Scientist: A tryptophan sits amid the strands of this site on our target, a DUF4367 domain-containing protein.

The target reads: MEGIEAVELPCFAVKDTIDFHLPKSFNNGKTTWYREGFTQAYTSESGSQLVIICDFKHDVPALSGKQYIVTSQSDRRREGKMNKTDFLWREEDAFGFIVYYSNVTENEKELFDSIIDEIIVQVKKE

The starting 63-residue minibinder reads: MSEKEYMLLWRSMIRLIRLSKKKGQPVIFFDIDTKTPAARSGLDKVLKEFGLTFEEFLQMMKN

Here is the predicted structure of the unmutated complex.
Amino acid sequence: MEGIEAVELPCFAVKDTIDFHLPKSFNNGKTTWYREGFTQAYTSESGSQLVIICDFKHDVPALSGKQYIVTSQSDRRREGKMNKTDFLWREEDAFGFIVYYSNVTENEKELFDSIIDEIIVQVKKE
Amino acid sequence: MSEKEYMLLWRSMIRLIRLSKKKGQPVIFFDIDTKTPAARSGLDKVLKEFGLTFEEFLQMMKN
């Protein structure tokens, strides 16, 4: 039976480890390390993505440009629709940390919002 | 980046490599800097914390 998997992700930029939960239908994740941090990408069977960027010097939006229509924005949260589609995206930006989803359907939105919310409470600013 | 910031990065990298090998998860490395003085000094200190040599660390980065 398909279920939920607990994920432990070391992230130096905010705290020692981020703990969250993903459906088992996501791949095991892909880590790309570069000079000042890493990107962790998870892709579901439907093609939706959850991506975490853990980087001391990251200060620009990960999702930008004309394909990402902004429908709601606060100081560190941006979300909306992907241009010419019904797919959704949301990006949360904290000092040294970004998490976003993209290619998410309306039916999947509640799940992906809950995942990002679980992650973000661990990354609280002081 | 300071030596302390590099130490945080190196601790996370080593832990993530170990977790990824356990899960069979791919890890790709680009432009890892072990030559800048603060980066190398931080690495040496973290390697001591983990009981690893520099050569063992390089082996960990291999798949």
């Amino acid at each position: 039976m398909e279920g939920i998997e607990a994920v432990e992700l070391p992230c130096f930029a905010v705290k020692d480890t981020i703990d969250f939960h993903l459906p088992k239908s996501f791949n095991n994740g892909k880590t790309t390390w570069y000079r000042e941090g890493f990107t962790q990408a998870y892709t579901s069977e439907s093609g939706s993505q959850l991506v975490i960027i853990c980087d001391f010097k990251h200060d620009v939006p990960a999702l930008s440009g004309k394909q990402y229509i902004v429908t709601s924005q606060s100081d560190r949260r941006r979300e909306g629709k992907m241009n010419k589609t019904d797919f959704l995206w949301r990006e949360e930006d904290a000092f040294g940390f970004i998490v976003y989803y993209s290619n998410v359907t309306e039916n999947e939105k509640e799940l992906f919002d809950s995942i990002i919310d679980e992650i973000i409470v661990q990354v609280k600013k002081e | 980046m300071s030596e302390k910031e590099y130490m945080l990065l190196w601790r996370s990298m080593i832990r993530l490599i170990r977790l990824s090998k356990k899960k069979g998860q791919p890890v790709i490395f680009f432009d890892i800097d072990t030559k800048t003085p603060a980066a190398r000094s931080g690495l040496d200190k973290v390697l001591k914390e983990f009981g690893l040599t520099f050569e063992e660390f390089l082996q960990m980065m291999k798949n």

Colleague: That is target W33. The binder lays its first helix over it and pairs its first strand with the target's. Every structure and outcome here is predicted by computation, not measured. Each round is compared with the parent, the best design so far.

Scientist: Binder L9, in that helix, touches target F12, W33, E36 and F56. Would L9Y be a step backward?

Colleague: No, a predicted step forward, giving a new parent. Tyrosine leaves F56, adds target R35 and G37, and hydrogen-bonds to the target's Y34 backbone, probably anchoring it against that loop.

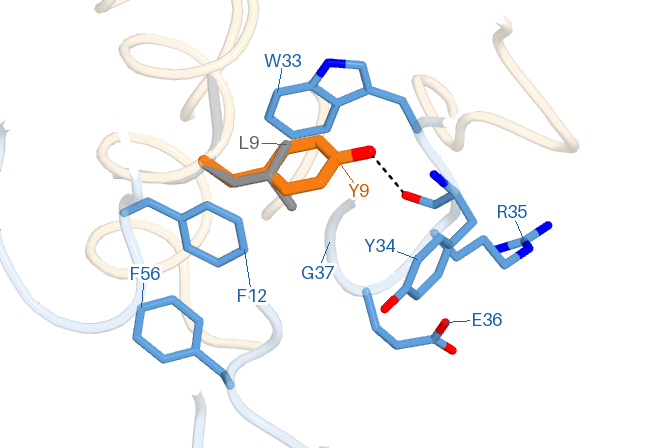
L9Y, old side chain gray and new orange, with target residues including W33 and Y34 in blue. Dashes in these pictures mark polar contacts in a single prediction; a bond that most other predictions lack is treated as absent in the text.

Scientist: Helix residue M13 rests on target W33. Does M13L improve or worsen binding?

Colleague: Worsens it, in the model. Leucine still reaches W33, but its branched shape may fit less well than flexible methionine.

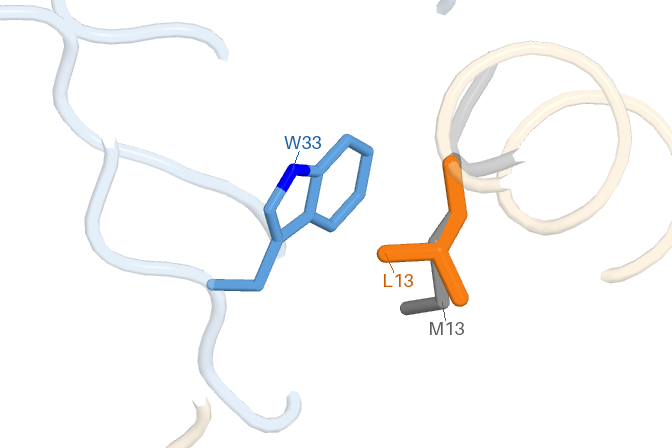
M13L beside target W33.

Scientist: Binder M13 and F29 touch target W33, I28 pairs with the target strand, and D31 salt-bridges target R35. Gain, loss or no change from M13A+I28L+F29R+D31E?

Colleague: A large predicted loss, with no reliable placement. Uncovering W33 may contribute.

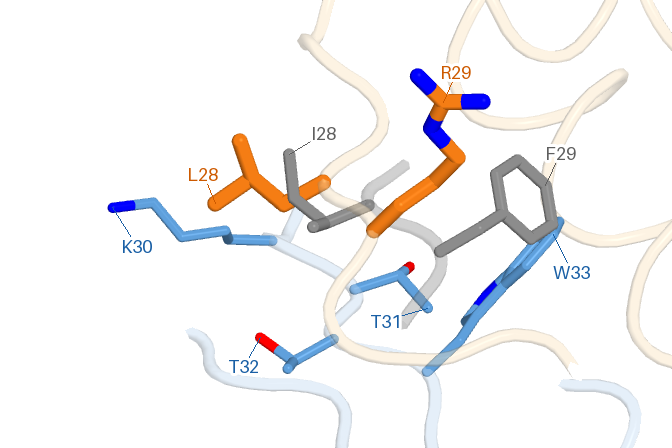
I28L and F29R near target K30 through W33.

Scientist: Binder E5 touches target F56, L19 meets target E8 and P10, Q25 hydrogen-bonds to target T31 and Q40, and D33 salt-bridges target R35. Would E5L+L19F+Q25N+D33A be a setback?

Colleague: Yes, predicted binding worsens greatly. L5 keeps F56, but F19 and A33 lack steady contacts and N25 only grazes W33. Those losses may add up.

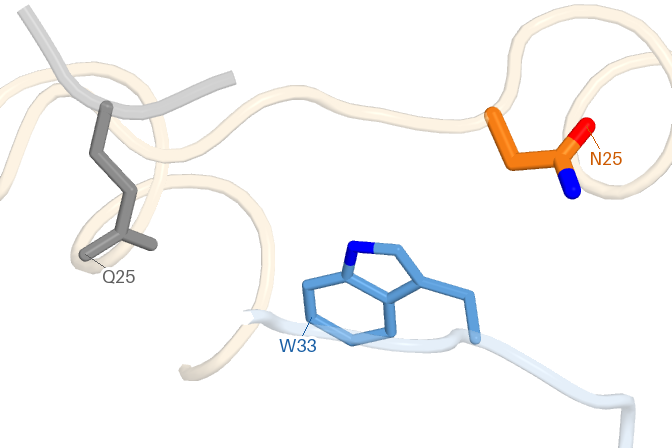
Q25N near target W33, with the old binder laid onto the new pose.

Scientist: Binder L8 touches target F56, Y9 and D33 meet the target's R35 loop, and L16 nestles among target L9, P10, T31, W33 and F38. Does L8D+Y9K+L16W+D33L help or hurt?

Colleague: It hurts badly in the prediction, leaving the binding position uncertain. New charges against aromatic rings could be responsible, as could crowding.

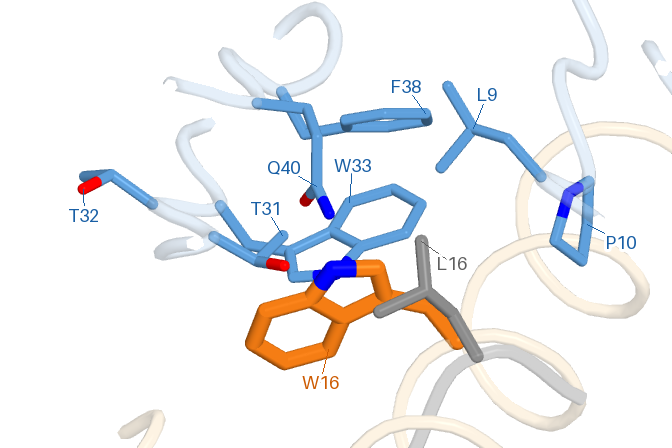
L16W near target P10, W33 and F38, with the variant laid onto the parent's pose.

Scientist: Strand residue I28 lies against target K30 and T32. Gain, loss or no change from I28D?

Colleague: Essentially no predicted change, so the parent stays. Aspartate salt-bridges K30 and keeps the backbone bonds to target T31 and W33, perhaps trading packing for an equally useful charge pair.

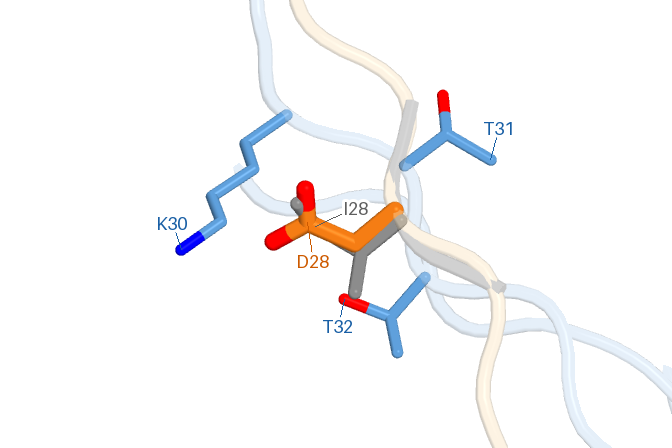
I28D beside target K30, T31 and T32.

Scientist: Binder M1 grazes target F56, L8 rests against it, P26 bonds to the target's T31 backbone, and F29 touches target W33. Would M1L+L8I+P26A+F29V be a step backward?

Colleague: Yes, a large one, with no dependable modelled complex. Losing the ring against W33 is one possible cause.

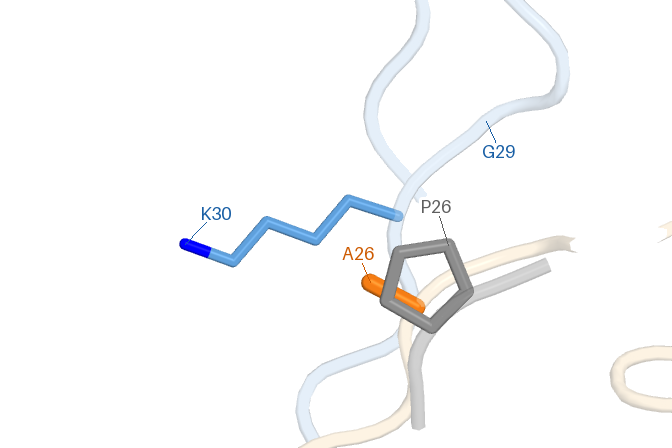
P26A near target G29 and K30.

Scientist: Back to binder M13, against target W33. Can you tell me whether M13Q improves or worsens binding?

Colleague: It worsens predicted binding sharply, and no convincing arrangement emerges. Glutamine is similar in length but polar, suggesting this spot needs a hydrophobic side chain.

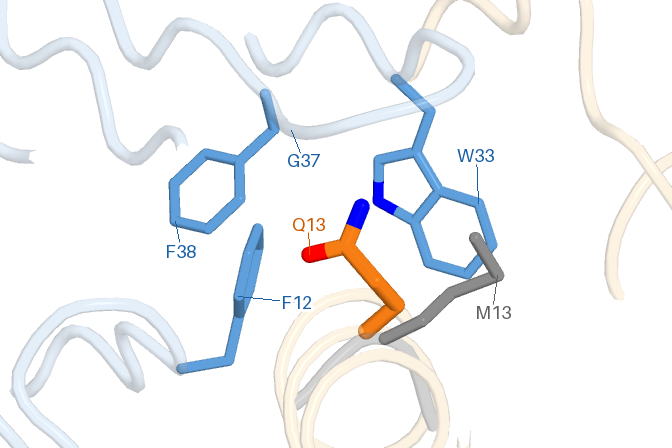
M13Q among target F12, W33, G37 and F38.

Scientist: Binder L8 meets target F56, while M13, L16 and F29 surround target W33. Gain, loss or no change from L8M+M13D+L16V+F29L?

Colleague: A heavy computed loss, without a trustworthy pose. Given M13Q, I suspect the aspartate, though nothing isolates it.

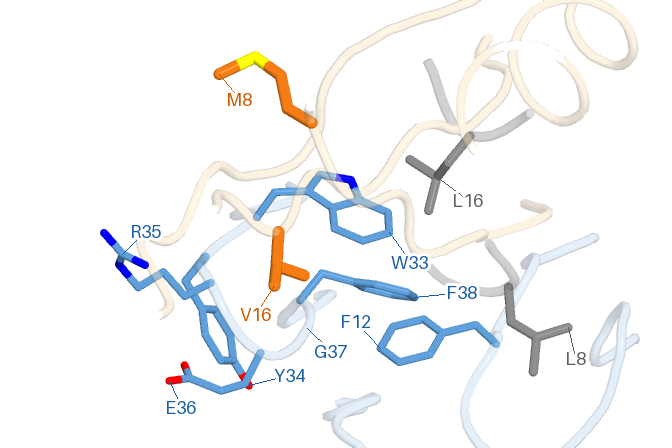
L16V and L8M with target F12, W33 and F38, the variant laid onto the parent's pose.

Scientist: Binder E5 and L8 touch target F56, I28 meets target K30 and T32, and D33 pairs with target R35. Would E5D+L8I+I28A+D33Y set the binder back?

Colleague: Yes, far back, and the prediction cannot place it securely. Losing both strand packing and a salt bridge might explain that.

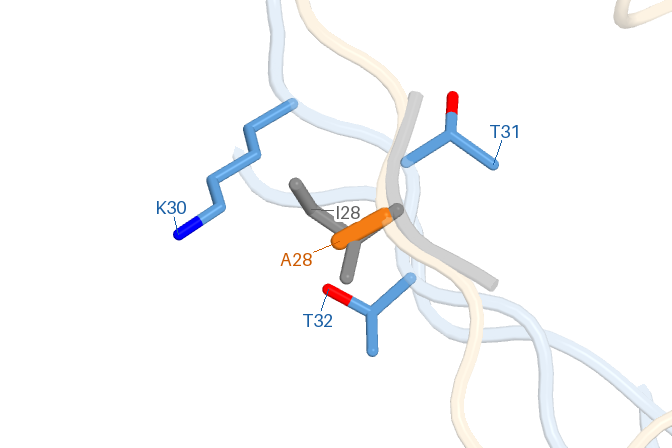
I28A beside target K30, T31 and T32.

Scientist: Helix residue L8 leans on target F56. Does L8A improve or worsen binding?

Colleague: Neither; it looks neutral in the model, and the parent stays. Alanine only brushes target F12 and F56, so leucine's packing seems dispensable.

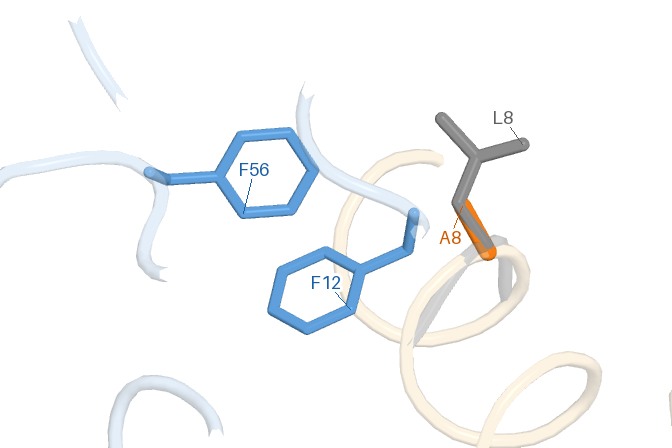
L8A near target F12 and F56.

Scientist: Helix residue E5 also contacts target F56. Gain, loss or no change from E5D alone?

Colleague: Little predicted change, so it isn't kept. The shorter acid still reaches F56, and seems unlikely to explain the earlier combined loss by itself.

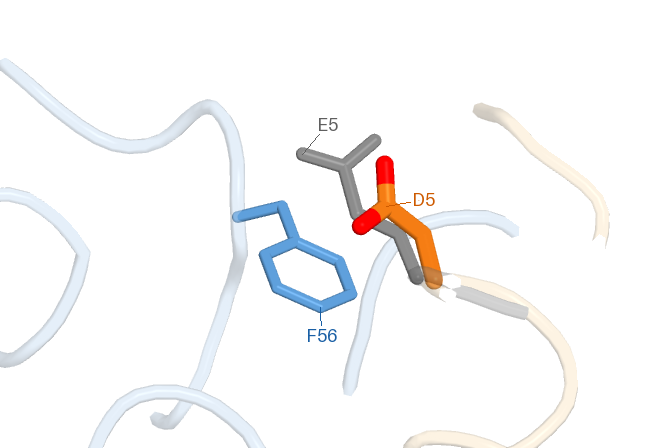
E5D beside target F56.

Scientist: Binder Y9 bonds to target Y34, L19 touches target E8 and P10, and F29 and F30 meet target W33 through packing and backbone pairing, respectively. Would Y9F+L19T+F29A+F30N be a step backward?

Colleague: Yes, predicted binding is far worse, with no clear placement. Phenylalanine lacks the bonding hydroxyl and alanine lacks the ring; either could matter.

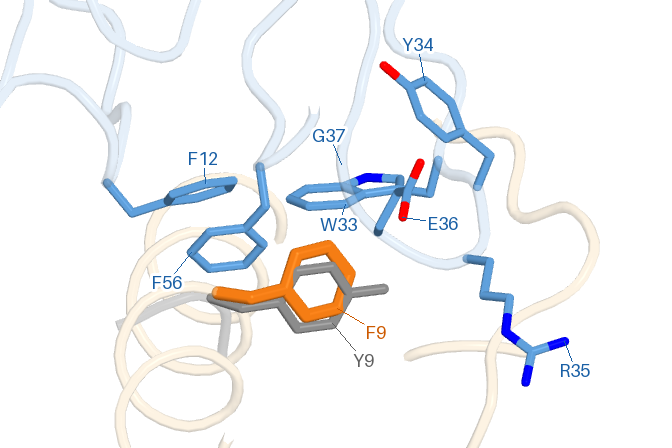
Y9F near target W33, Y34 and R35.

Scientist: Binder S12 bonds to the target's F12 backbone, L16 covers the patch around target W33 and F38, F30 pairs with W33's backbone, and third-helix K62 has no steady contact. Does S12T+L16N+F30K+K62A improve or worsen binding?

Colleague: Improves it, by prediction, and this becomes the parent. T12 fits against target P10, C11, F12 and W33, N16 retains only W33, and binder K30 keeps the pairing while touching target T32. A62 stays free. Threonine's extra methyl may offset the lost leucine packing, but the credit is shared.

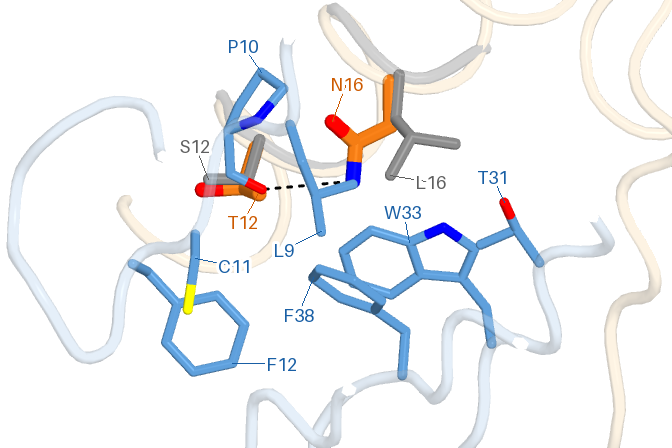
L16N and S12T near target P10, F12 and W33.

Scientist: Binder R15 touches target P10 and bonds to target T17, K23 skims target E8, F29 meets target W33, and D31 meets target R35. Gain, loss or no change from R15L+K23R+F29H+D31Y?

Colleague: A large predicted loss. H29 retains W33, but L15, R23 and Y31 make only glancing contacts, and binder D33 loses its salt bridge to R35. The missing polar links may be why.

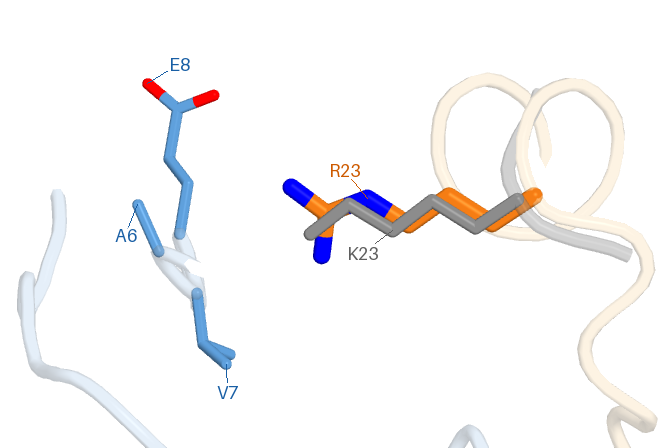
K23R near target A6, V7 and E8.

Scientist: Binder R15 contacts target P10 and T17, loop residue T36 grazes target R35, and S2 and K48 have no steady partners. Would S2T+R15K+T36S+K48A be a setback?

Colleague: No, a predicted advance, carried forward. K15 keeps P10 and salt-bridges target D16, the other three make no steady contact, and binder Y9 loses target F12. The charge pair plausibly helps, though it isn't tested alone.

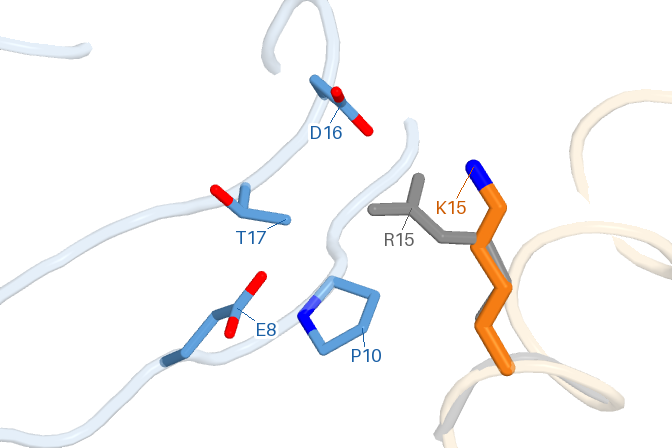
R15K among target E8, P10, D16 and T17.

Scientist: Binder E5 touches target F56, K23 grazes target N28, Q25 bonds to target T31 and Q40, and P26 pairs with T31's backbone. Does E5M+K23A+Q25T+P26T improve or worsen binding?

Colleague: Improves it in the model, making a new parent. M5 keeps F56 and A23 still grazes N28. T25 bonds to N28's backbone, and T26 adds a backbone bond to target G29; both touch target K30. Replacing proline supplies a backbone NH, which probably extends the strand pairing, although the substitutions come together.

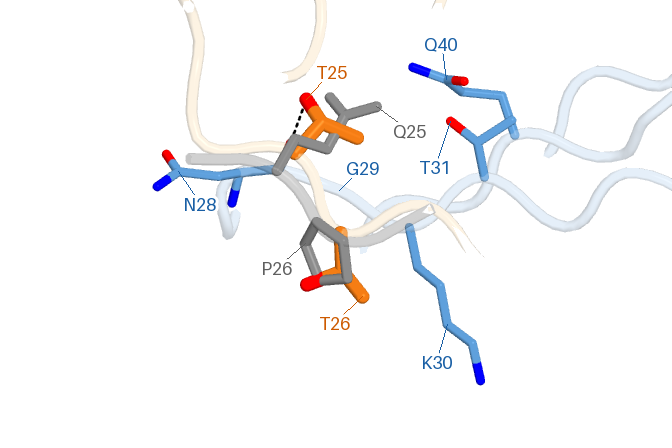
Q25T and P26T near target N28, G29, K30 and T31.

Scientist: Which design is best overall?

Colleague: That one, predicted to be far better than the start, with a confident interface. It combines L9Y, S12T+L16N+F30K+K62A, S2T+R15K+T36S+K48A and E5M+K23A+Q25T+P26T.

Its sequence is: MTEKMYMLYWRTMIKNIRLSKKAGTTVIFKDIDTKSPAARSGLDKVLAEFGLTFEEFLQMMAN

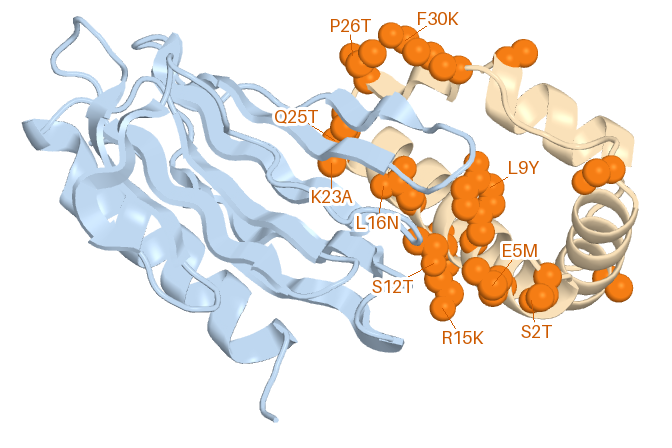
The final complex, target pale blue and binder pale orange, with side chains changed from the start as orange spheres.

Scientist: What does this target want from a binder?

Colleague: The predictions favor enclosing target W33 with binder Y9, T12, M13, N16, F29 and I32. The clearest evidence supports tyrosine at 9, combining a ring with a hydrogen bond, and flexible, hydrophobic methionine at 13. Polar asparagine can serve at 16, where it hydrogen-bonds to W33 in the final model.

They also favor backbone pairing through binder positions 26, 28 and 30. Less certainly, they favor threonines at 12, 25 and 26, lysine at 15, leucine at 19 and an acid near target R35. Positions 5, 8 and 28 tolerate some variation.

They argue against leucine or polar residues at 13, and for caution about replacing binder F29 or D33: every such variant fares far worse, though always alongside other substitutions.